# Designing an antibody Fv against a Nitrosocosmicus monooxygenase

The target is the antibiotic biosynthesis monooxygenase from Nitrosocosmicus.

Target sequence (residues written without a prefix): MSTPNNQVRVIVLINAKEGKKQELLDLFMPLINPPRKREGNISYTFNSSIEDPNELLFDEVWESKEAYDKHYNSQESVELRAKVQNLVSKPIEFKLFREITAS

Starting Fv (heavy chain H: and light chain L:, each numbered sequentially): VH: QVQLQESGAEVMKPGASVKISCKATGYTESYGYYEWMKQRPGGGLEYIGEIVPYNGYIYYNEKFKGKATFTADTSSNTAYMQLSSLTSEDSAVYYCARSDYNGTYWGQGTTLTVSS VL: DIELTQSPATLSVTPGDSVSLSCRASQSVSWLLHWYQQKSHEPPRLLIKYTSSRQSGIPSRFSGSGSGTDFTLSINSVETEDFGMYFCGQSYNDLKTFGGGTKLEIK

Computed backbone of the complex, before any changes:
């Protein structure tokens, strides 16, 4: 039985400064579809918190950590992080996980 | 170093079809995506669309739907664009470009001449 | 379609001059505006990506600025190899579009 033992899930938590949420959305939204067509990406969704209107989340699944690292270190990603750093109330969190499956 | 090689210049009659190839060399990985552009003599660039071989995503500029068809062969790192029902309006230089996380690279261009 | 309008259409300069080329979008393209150079009978070459990111191998005399709808490519101390056509292009949506170009020529 094959397993997706190299796959990683990445949770990115973003906290907008008060009054800056729309500006953040304007930076991210044009990129959501193109990231989904990138090699090594399995899924890529951008979510708004039901509980905190200023909290946003990317839920990403990549074929491997290497694939994710290439995306994270891409010029597009570096430029995006530089543009958003003054729009967030705290540093963006990037958390990497592996799925725990029942057998 | 990445290089993109397009197929050679084509002289075609109205009503025919042509298939332009774009082969990427210098990569050992099977990822990235291809874009196609049209440029008439003395004119600007016009975007035809893109193909992502990894997941099969294809986008066509509405102006080129029915005119252009994209395919790709990941085993040979080659993308293709077929142009159908050729008219003189299709005479142009056609460029492919390949993008990945490291950058964007353009082919040398394929000159298409459609004459009766 | 997002229309990109470049001005001026032609810019005649002496080597050593500094110049600015303008690109205006019909609607916001955020930061997703790029600059290309094209010399006669050659494919376009990407100079600046994402408004201000100079690509590898591009001289530091090239710089980009702007946001939203108004963008500028600056060339400080133009050199003879800089003459040619310059296009802006946007990747804000799936339908990418290009400006009509600015011809940089020797006075």
């Amino acid at each position: 039985m094959s397993t997706p033992n190299n796959q990683v899930r990445v949770i990115v938590l973003i906290n907008a400064k008060e009054g800056k949420k729309q500006e953040l959305l304007d930076l991210f939204m044009p990129l959501i579809n193109p990231p989904r067509k990138r090699e090594g990406n399995i899924s890529y969704t951008f979510n708004s918190s039901i509980e905190d209107p200023n909290e946003l989340l990317f839920d990403e699944v990549w074929e491997s950590k290497e694939a994710y690292d290439k995306h994270y270190n891409s010029q597009e990603s570096v430029e995006l992080r530089a543009k958003v750093q003054n729009l967030v109330s705290k540093p963006i969190e990037f958390k990497l996980f592996r799925e725990i499956t029942a057998s | 170093q990445v290089q993109l090689q397009e197929s050679g210049a084509e002289v075609m009659k109205p009503g025919a079809s042509v298939k332009i190839s774009c082969k990427a060399t210098g990569y050992t990985e099977s990822y990235g995506y291809y874009e196609w552009m049209k440029q008439r003599p003395g004119g600007g660039l016009e975007y035809i669309g893109e193909i992502v071989p990894y997941n099969g995503y294809i986008y066509y500029n509405e102006k080129f739907k029915g005119k252009a068809t994209f395919t790709a062969d990941t085993s040979s790192n080659t993308a293709y664009m077929q142009l159908s029902s050729l008219t003189s309006e299709d005479s142009a230089v056609y460029y492919c470009a390949r993008s990945d996380y490291n950058g964007t690279y353009w082919g040398q261009g394929t000159t298409l001449t459609v004459s009766s | 379609d997002i229309e990109l309008t470049q001005s001026p259409a032609t810019l005649s300069v002496t080597p050593g001059d500094s110049v600015s080329l303008s690109c205006r979008a019909s609607q916001s393209v955020s930061w997703l505006l790029h600059w290309y150079q094209q010399k006669s009978h050659e494919p376009p070459r990407l100079l600046i990506k994402y408004t201000s990111s100079r690509q590898s191998g591009i001289p530091s005399r090239f710089s980009g600025s702007g946001s939203g709808t108004d963008f500028t490519l600056s060339i400080n101390s133009v050199e003879t190899e800089d003459f040619g056509m310059y296009f802006c292009g946007q990747s804000y949506n799936d339908l990418k579009t290009f400006g009509g170009g600015t011809k940089l020529e020797i006075k």

All structures and binding outcomes here are computed predictions, and none is measured.

## The heavy-chain loops and light-chain aromatics

Round 1 is H:Y31L with H:N55Y: a far worse binder, by prediction. In the starting design, our first reference, H:Y31 rests against E39 and H:N55 hydrogen-bonds to the R36 backbone. The variant has no reliable pose, so its contacts are unknown and neither swap can be singled out.

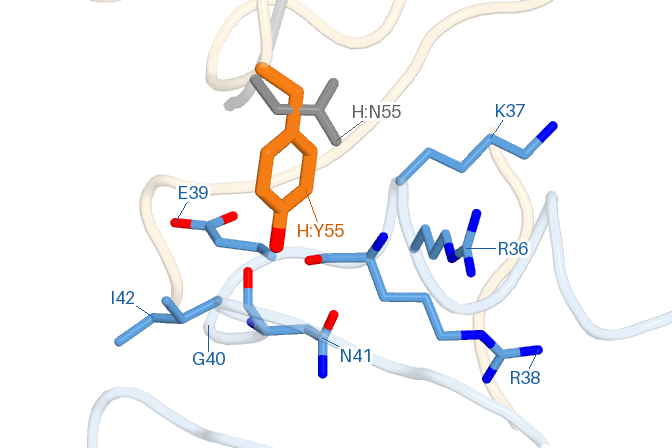
H:N55Y overlaid on the reference pose near R36 to I42, with the old side chain gray, the new one orange and target residues blue. Throughout, dashed lines are the polar contacts of just the one model drawn; a bond that most other predictions lack is treated as absent in the text.

In round 2, the H:S99N variant's predicted binding parallels the reference, which stays. Neither serine nor asparagine holds a steady target contact here. Elsewhere, L:S53 gains packing against Q75, while H:S30 loses its hydrogen bond to E39 and H:Y101 its packing with R38.

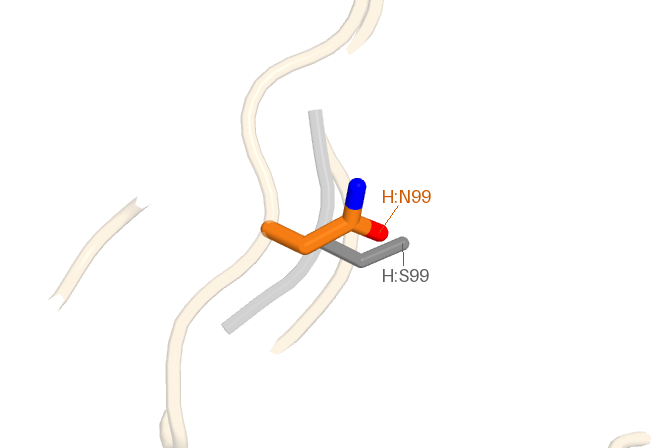
H:S99N, with no target residue near enough to draw.

Were the binder to take on H:Y101Q and L:Y92I, as in round 3, the expected result would be a loss of binding. H:Y101 lies against R38, K70, H71 and S74, and L:Y92 against P30. The variant cannot be placed with confidence. Losing broad aromatic surfaces is a plausible cause, but the swaps are not separated.

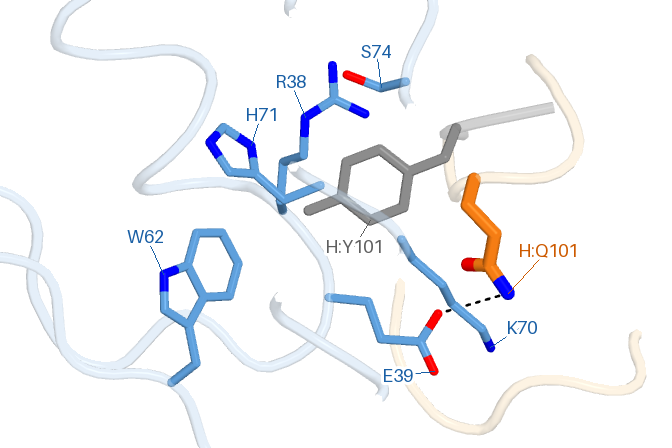
H:Y101Q with R38, K70, H71 and S74.

Round 4 is L:S30N with L:W31Q: a far worse predicted binder. L:S30 only grazes D26 and L27, whereas L:W31 spans the helical residues L27, L31, E79, L80 and K83. No dependable pose emerges. Polar glutamine probably suits this leucine-rich patch poorly, though L:S30N may contribute.

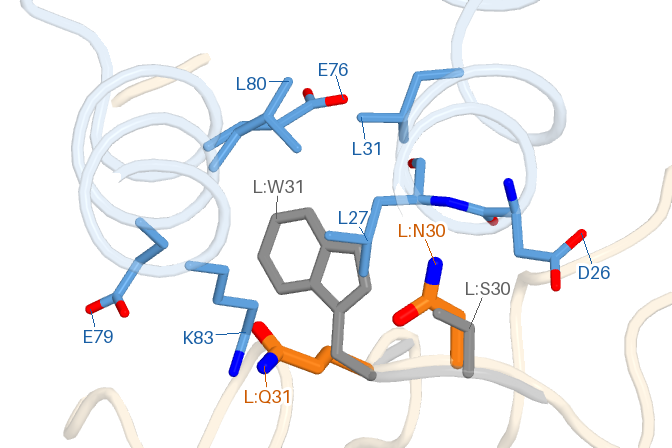
L:W31Q and L:S30N overlaid on the reference pose near D26, L27, L31, E79, L80 and K83.

In round 5, the H:Y101R variant's modelled binding underperforms the reference, and its pose is uncertain. This swap isolates H:Y101. Arginine trades the ring for a positive charge near R38 and K70, so both poorer packing and repulsion are plausible.

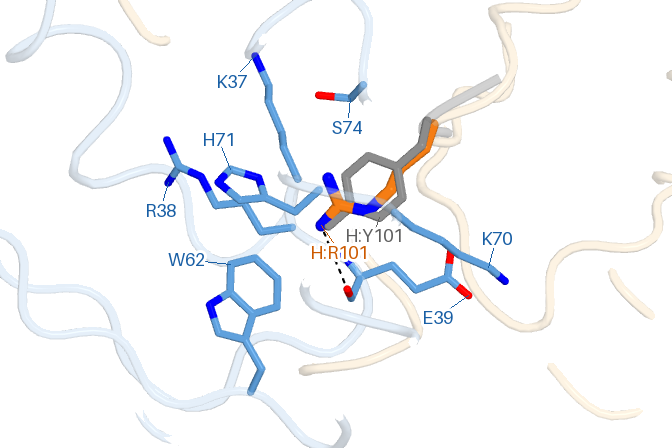
H:Y101R with R38, E39, K70, H71 and S74.

## The R36–N41 stretch and P30

Were the binder to take on round 6's H:Y31H and H:Y54K, predicted binding would be about unchanged. H:H31 replaces packing against E39 with a hydrogen bond from its own backbone. H:Y54 lies against E39 and G40, while the lysine only skims these and E63. H:S30 adds a backbone bond to E39, but the H:E29–K70 salt bridge and L:S53–Q75 hydrogen bond disappear. Gains and losses may cancel, and the reference stays.

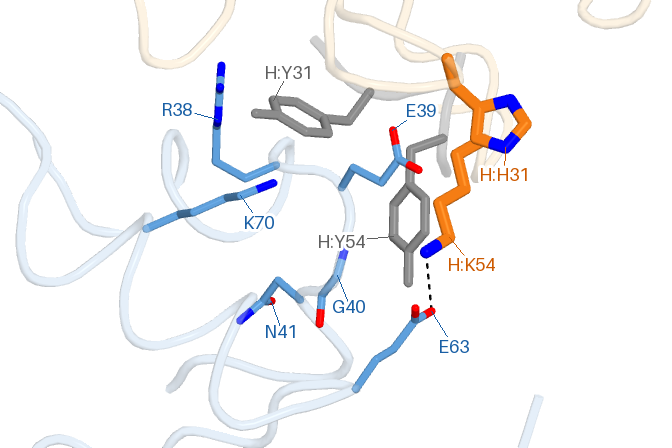
H:Y54K and H:Y31H with E39, G40 and E63.

Round 7 is H:G32Q with H:N55K: a better predicted binder, and the new reference. H:Q32 gives up the glycine's backbone bond to E39 and finds no steady contact. H:K55 exchanges the asparagine's bond to the R36 backbone for one to the N41 backbone, and lies along K37. K37 also gains a hydrogen bond from H:Y57 and a salt bridge with L:D94. Fuller engagement of K37 may explain the gain, which belongs to the pair.

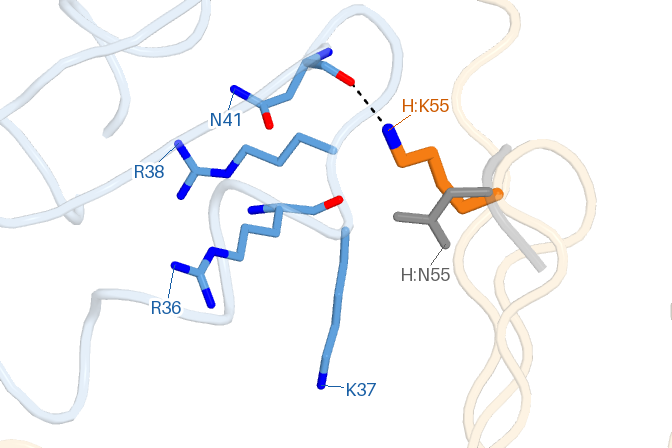
H:N55K with R36, K37, R38 and N41.

In round 8, the computed binding of the H:K55S, H:Y57N variant falls far below the reference. Both original side chains press against K37, with H:K55 also bonding to the N41 backbone and H:Y57 to K37. The shorter replacements may not reach these partners, but there is no trustworthy pose to check.

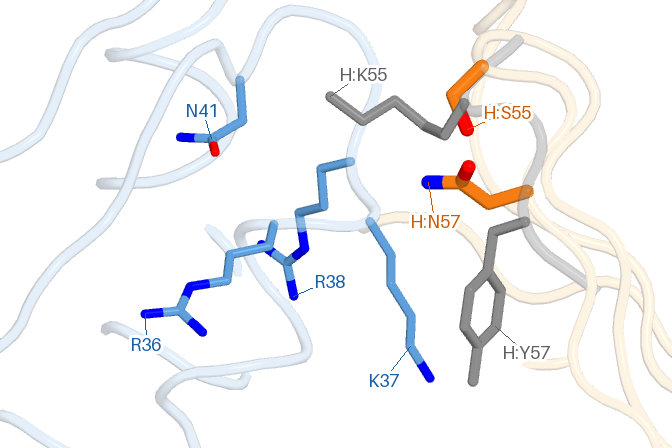
H:K55S and H:Y57N with R36, K37, R38 and N41.

Were the binder to take on L:Y92T in round 9, little change in binding would be expected. Threonine still meets P30, suggesting that this contact does not need a ring. L:S30 gains a hydrogen bond to the D26 backbone, and H:Y57 loses its bond to K37. The swap is not kept.

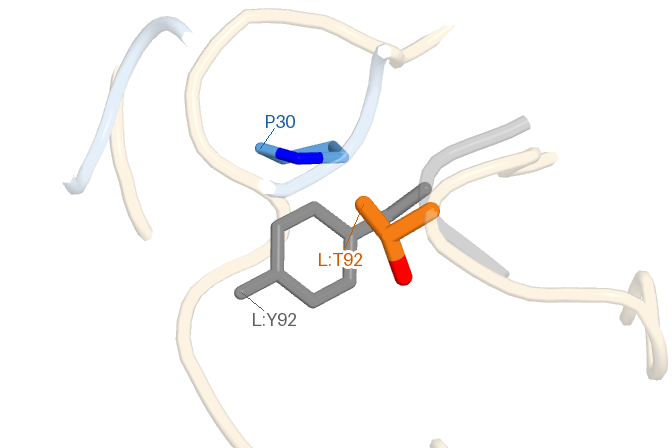
L:Y92T with P30.

Round 10 is H:S30E with H:Y57R: a worse binder, as modelled. The serine's hydrogen bond to E39 gives way to a glutamate that only brushes E39 and K70. H:R57 puts a positive charge beside K37, where tyrosine offers packing and a hydrogen bond. H:Y31 also slips off E39, although L:S30 gains a bond to the D26 backbone. Each swap brings like charges together, so either could be costly.

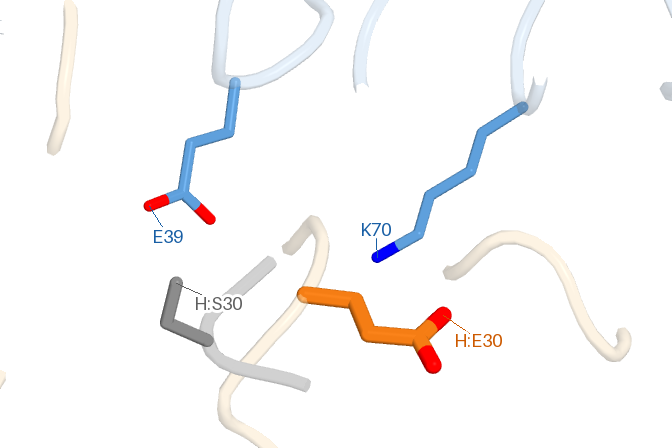
H:S30E with E39 and K70.

## R38 and the helix around E76

In round 11, the predicted binding of the H:S99N, L:Y50L variant outperforms the reference, and both swaps carry forward. Where serine has no steady partner, H:N99 hydrogen-bonds to R38 through both backbone and side chain. L:L50 loses the tyrosine's hydrogen bond to E76 but covers E79 as well as Q75 and E76. L:K49 forms a salt bridge with E76, H:Y33 settles against K37, and H:Y57 loses its K37 hydrogen bond. Since H:S99N alone is neutral in round 2, its new bonds probably depend on L:Y50L or the round 7 swaps.

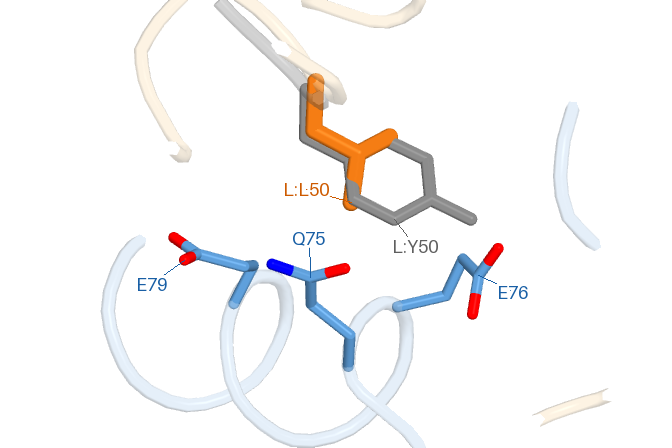
L:Y50L with Q75, E76 and E79.

Were the binder to take on round 12's H:D100G and L:L50M, the predicted result would be weaker binding. Methionine keeps leucine's partners, and glycine, like aspartate, hardly reaches R38. L:Q55 gains a bond to Q75, but R38 loses its bonds to H:N99 and its packing with H:Y33. Glycine may loosen the loop carrying H:N99, though it is not tested alone.

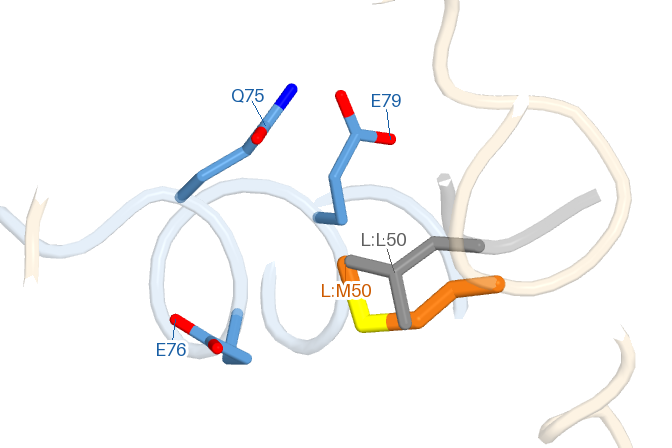
L:L50M with Q75, E76 and E79.

Round 13 is H:Y33W: a worse predicted binder. Tryptophan keeps the tyrosine's packing with K37 and R38 and adds P34. However, H:Y31 loses its bond to the K37 backbone, H:N99 its side-chain bond to R38, and L:L50 its contact with Q75. The larger ring seems to gain surface at its neighbours' expense.

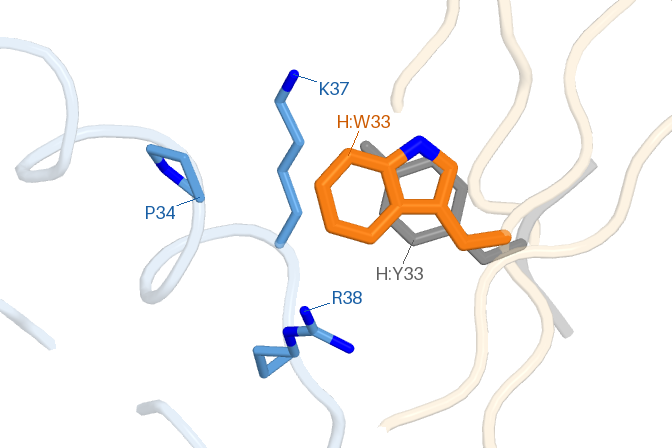
H:Y33W with P34, K37 and R38.

In round 14, the modelled binding of the H:Y33M, L:Y92F variant underperforms the reference. L:F92 keeps the P30 contact, while H:M33 retains K37 but lets go of R38. H:Y31 loses its bond to the K37 backbone and its packing with K37 and E39. New contacts from H:S30 to E39, H:Y54 to E63 and H:K55 to the R36 backbone apparently do not compensate. Together with round 13, this suggests that the size and shape of H:Y33 matter.

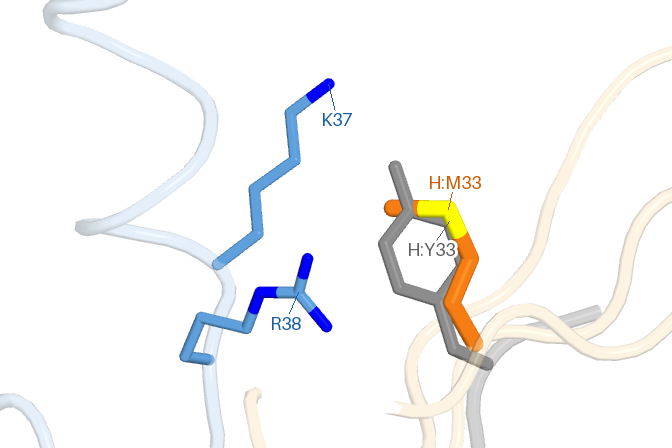
H:Y33M with K37 and R38.

## CDR-H2 and the CDR1 loops

Were the binder to take on H:Y54Q in round 15, the result would be a predicted improvement in binding, so this becomes the reference. By this stage H:Y54 has no steady target contact, and glutamine makes none either. H:K55 next door gains a hydrogen bond to the R36 backbone. The benefit may be indirect, as the swapped residue's own contacts do not explain it.

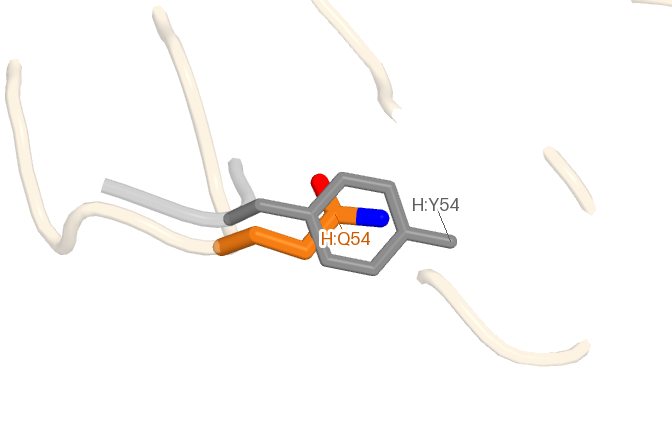
H:Y54Q, with no target residue near enough to draw.

Round 16 is L:W31F: essentially no change in predicted binding, and the reference stays. Phenylalanine covers L27, L31, E79, L80 and K83 as tryptophan does, but lacks its hydrogen bond to E79. Aromatic packing therefore appears to matter more than that bond, consistent with round 4.

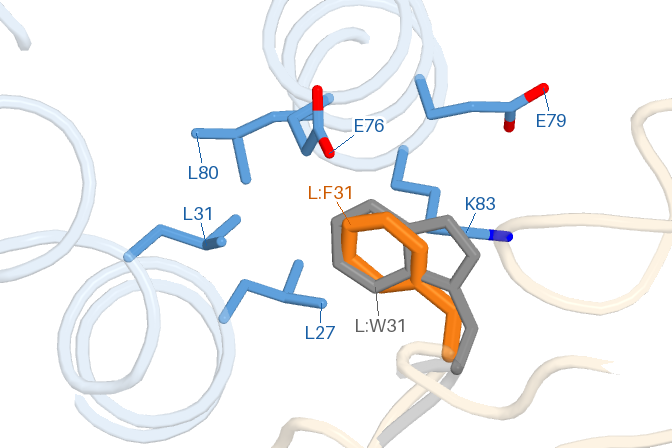
L:W31F with L27, L31, E79, L80 and K83.

In round 17, the computed binding of the H:Y31F, L:S30R variant underperforms the reference. Where L:S30 merely grazes L27, arginine lies against D26, forms a salt bridge with it and bonds to its backbone. H:F31 keeps R38 and E39 but loses the tyrosine's packing with K37 and its bond to the K37 backbone. The missing hydroxyl may outweigh the new D26 contacts, although neither swap is isolated.

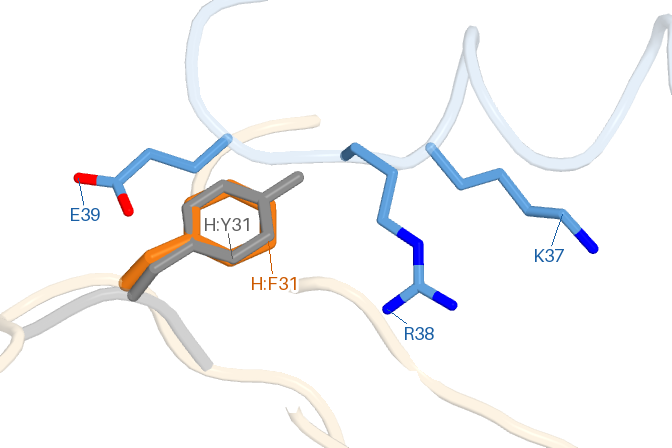
H:Y31F with K37, R38 and E39.

## The whole interface

The best design comes from round 15 and carries H:G32Q, H:Y54Q, H:N55K, H:S99N and L:Y50L. It is predicted to bind far better than the start, with a confidently modelled interface.

Final sequence: VH: QVQLQESGAEVMKPGASVKISCKATGYTESYQYYEWMKQRPGGGLEYIGEIVPQKGYIYYNEKFKGKATFTADTSSNTAYMQLSSLTSEDSAVYYCARNDYNGTYWGQGTTLTVSS VL: DIELTQSPATLSVTPGDSVSLSCRASQSVSWLLHWYQQKSHEPPRLLIKLTSSRQSGIPSRFSGSGSGTDFTLSINSVETEDFGMYFCGQSYNDLKTFGGGTKLEIK

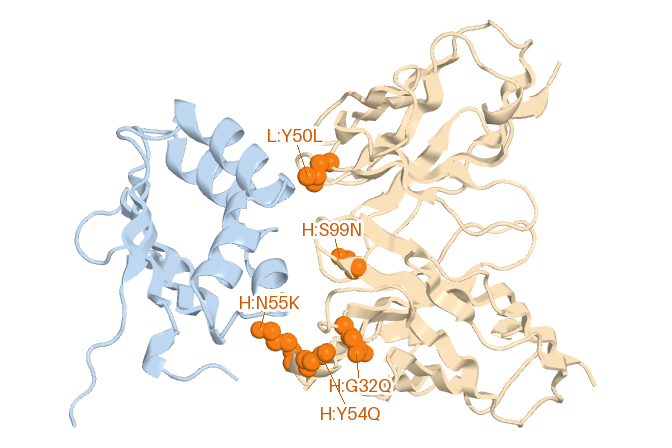
The final complex, with the target pale blue, the binder pale orange and side chains that differ from the start as orange spheres.

The predictions favor a binder that surrounds K37 and R38. Tyrosines at H:31, H:33 and H:57 supply packing, while the acidic H:E50 and L:D94 pair with K37. A long hydrogen-bond donor, H:K55, reaches the backbone of R36, R38 and N41, and H:N99 bonds to R38 when its surroundings allow. Beside H:K55, glutamine is preferred to tyrosine at H:54. H:Y101 supplies a ring against R38, K70, H71 and S74.

On the light chain, they favor tryptophan or phenylalanine at L:31 for the leucine patch, and L:L50 against Q75, E76 and E79, with L:K49 pairing with E76. L:92 tolerates threonine against P30.

They disfavor arginine at H:101 and tryptophan at H:33. Paired swaps also argue, less firmly, against like charges beside K37 or E39, shortening H:55 and H:57 together, glutamine at L:31, glycine at H:100, and leucine or phenylalanine at H:31. An added contact appears worthwhile only if K37 and R38 stay well engaged.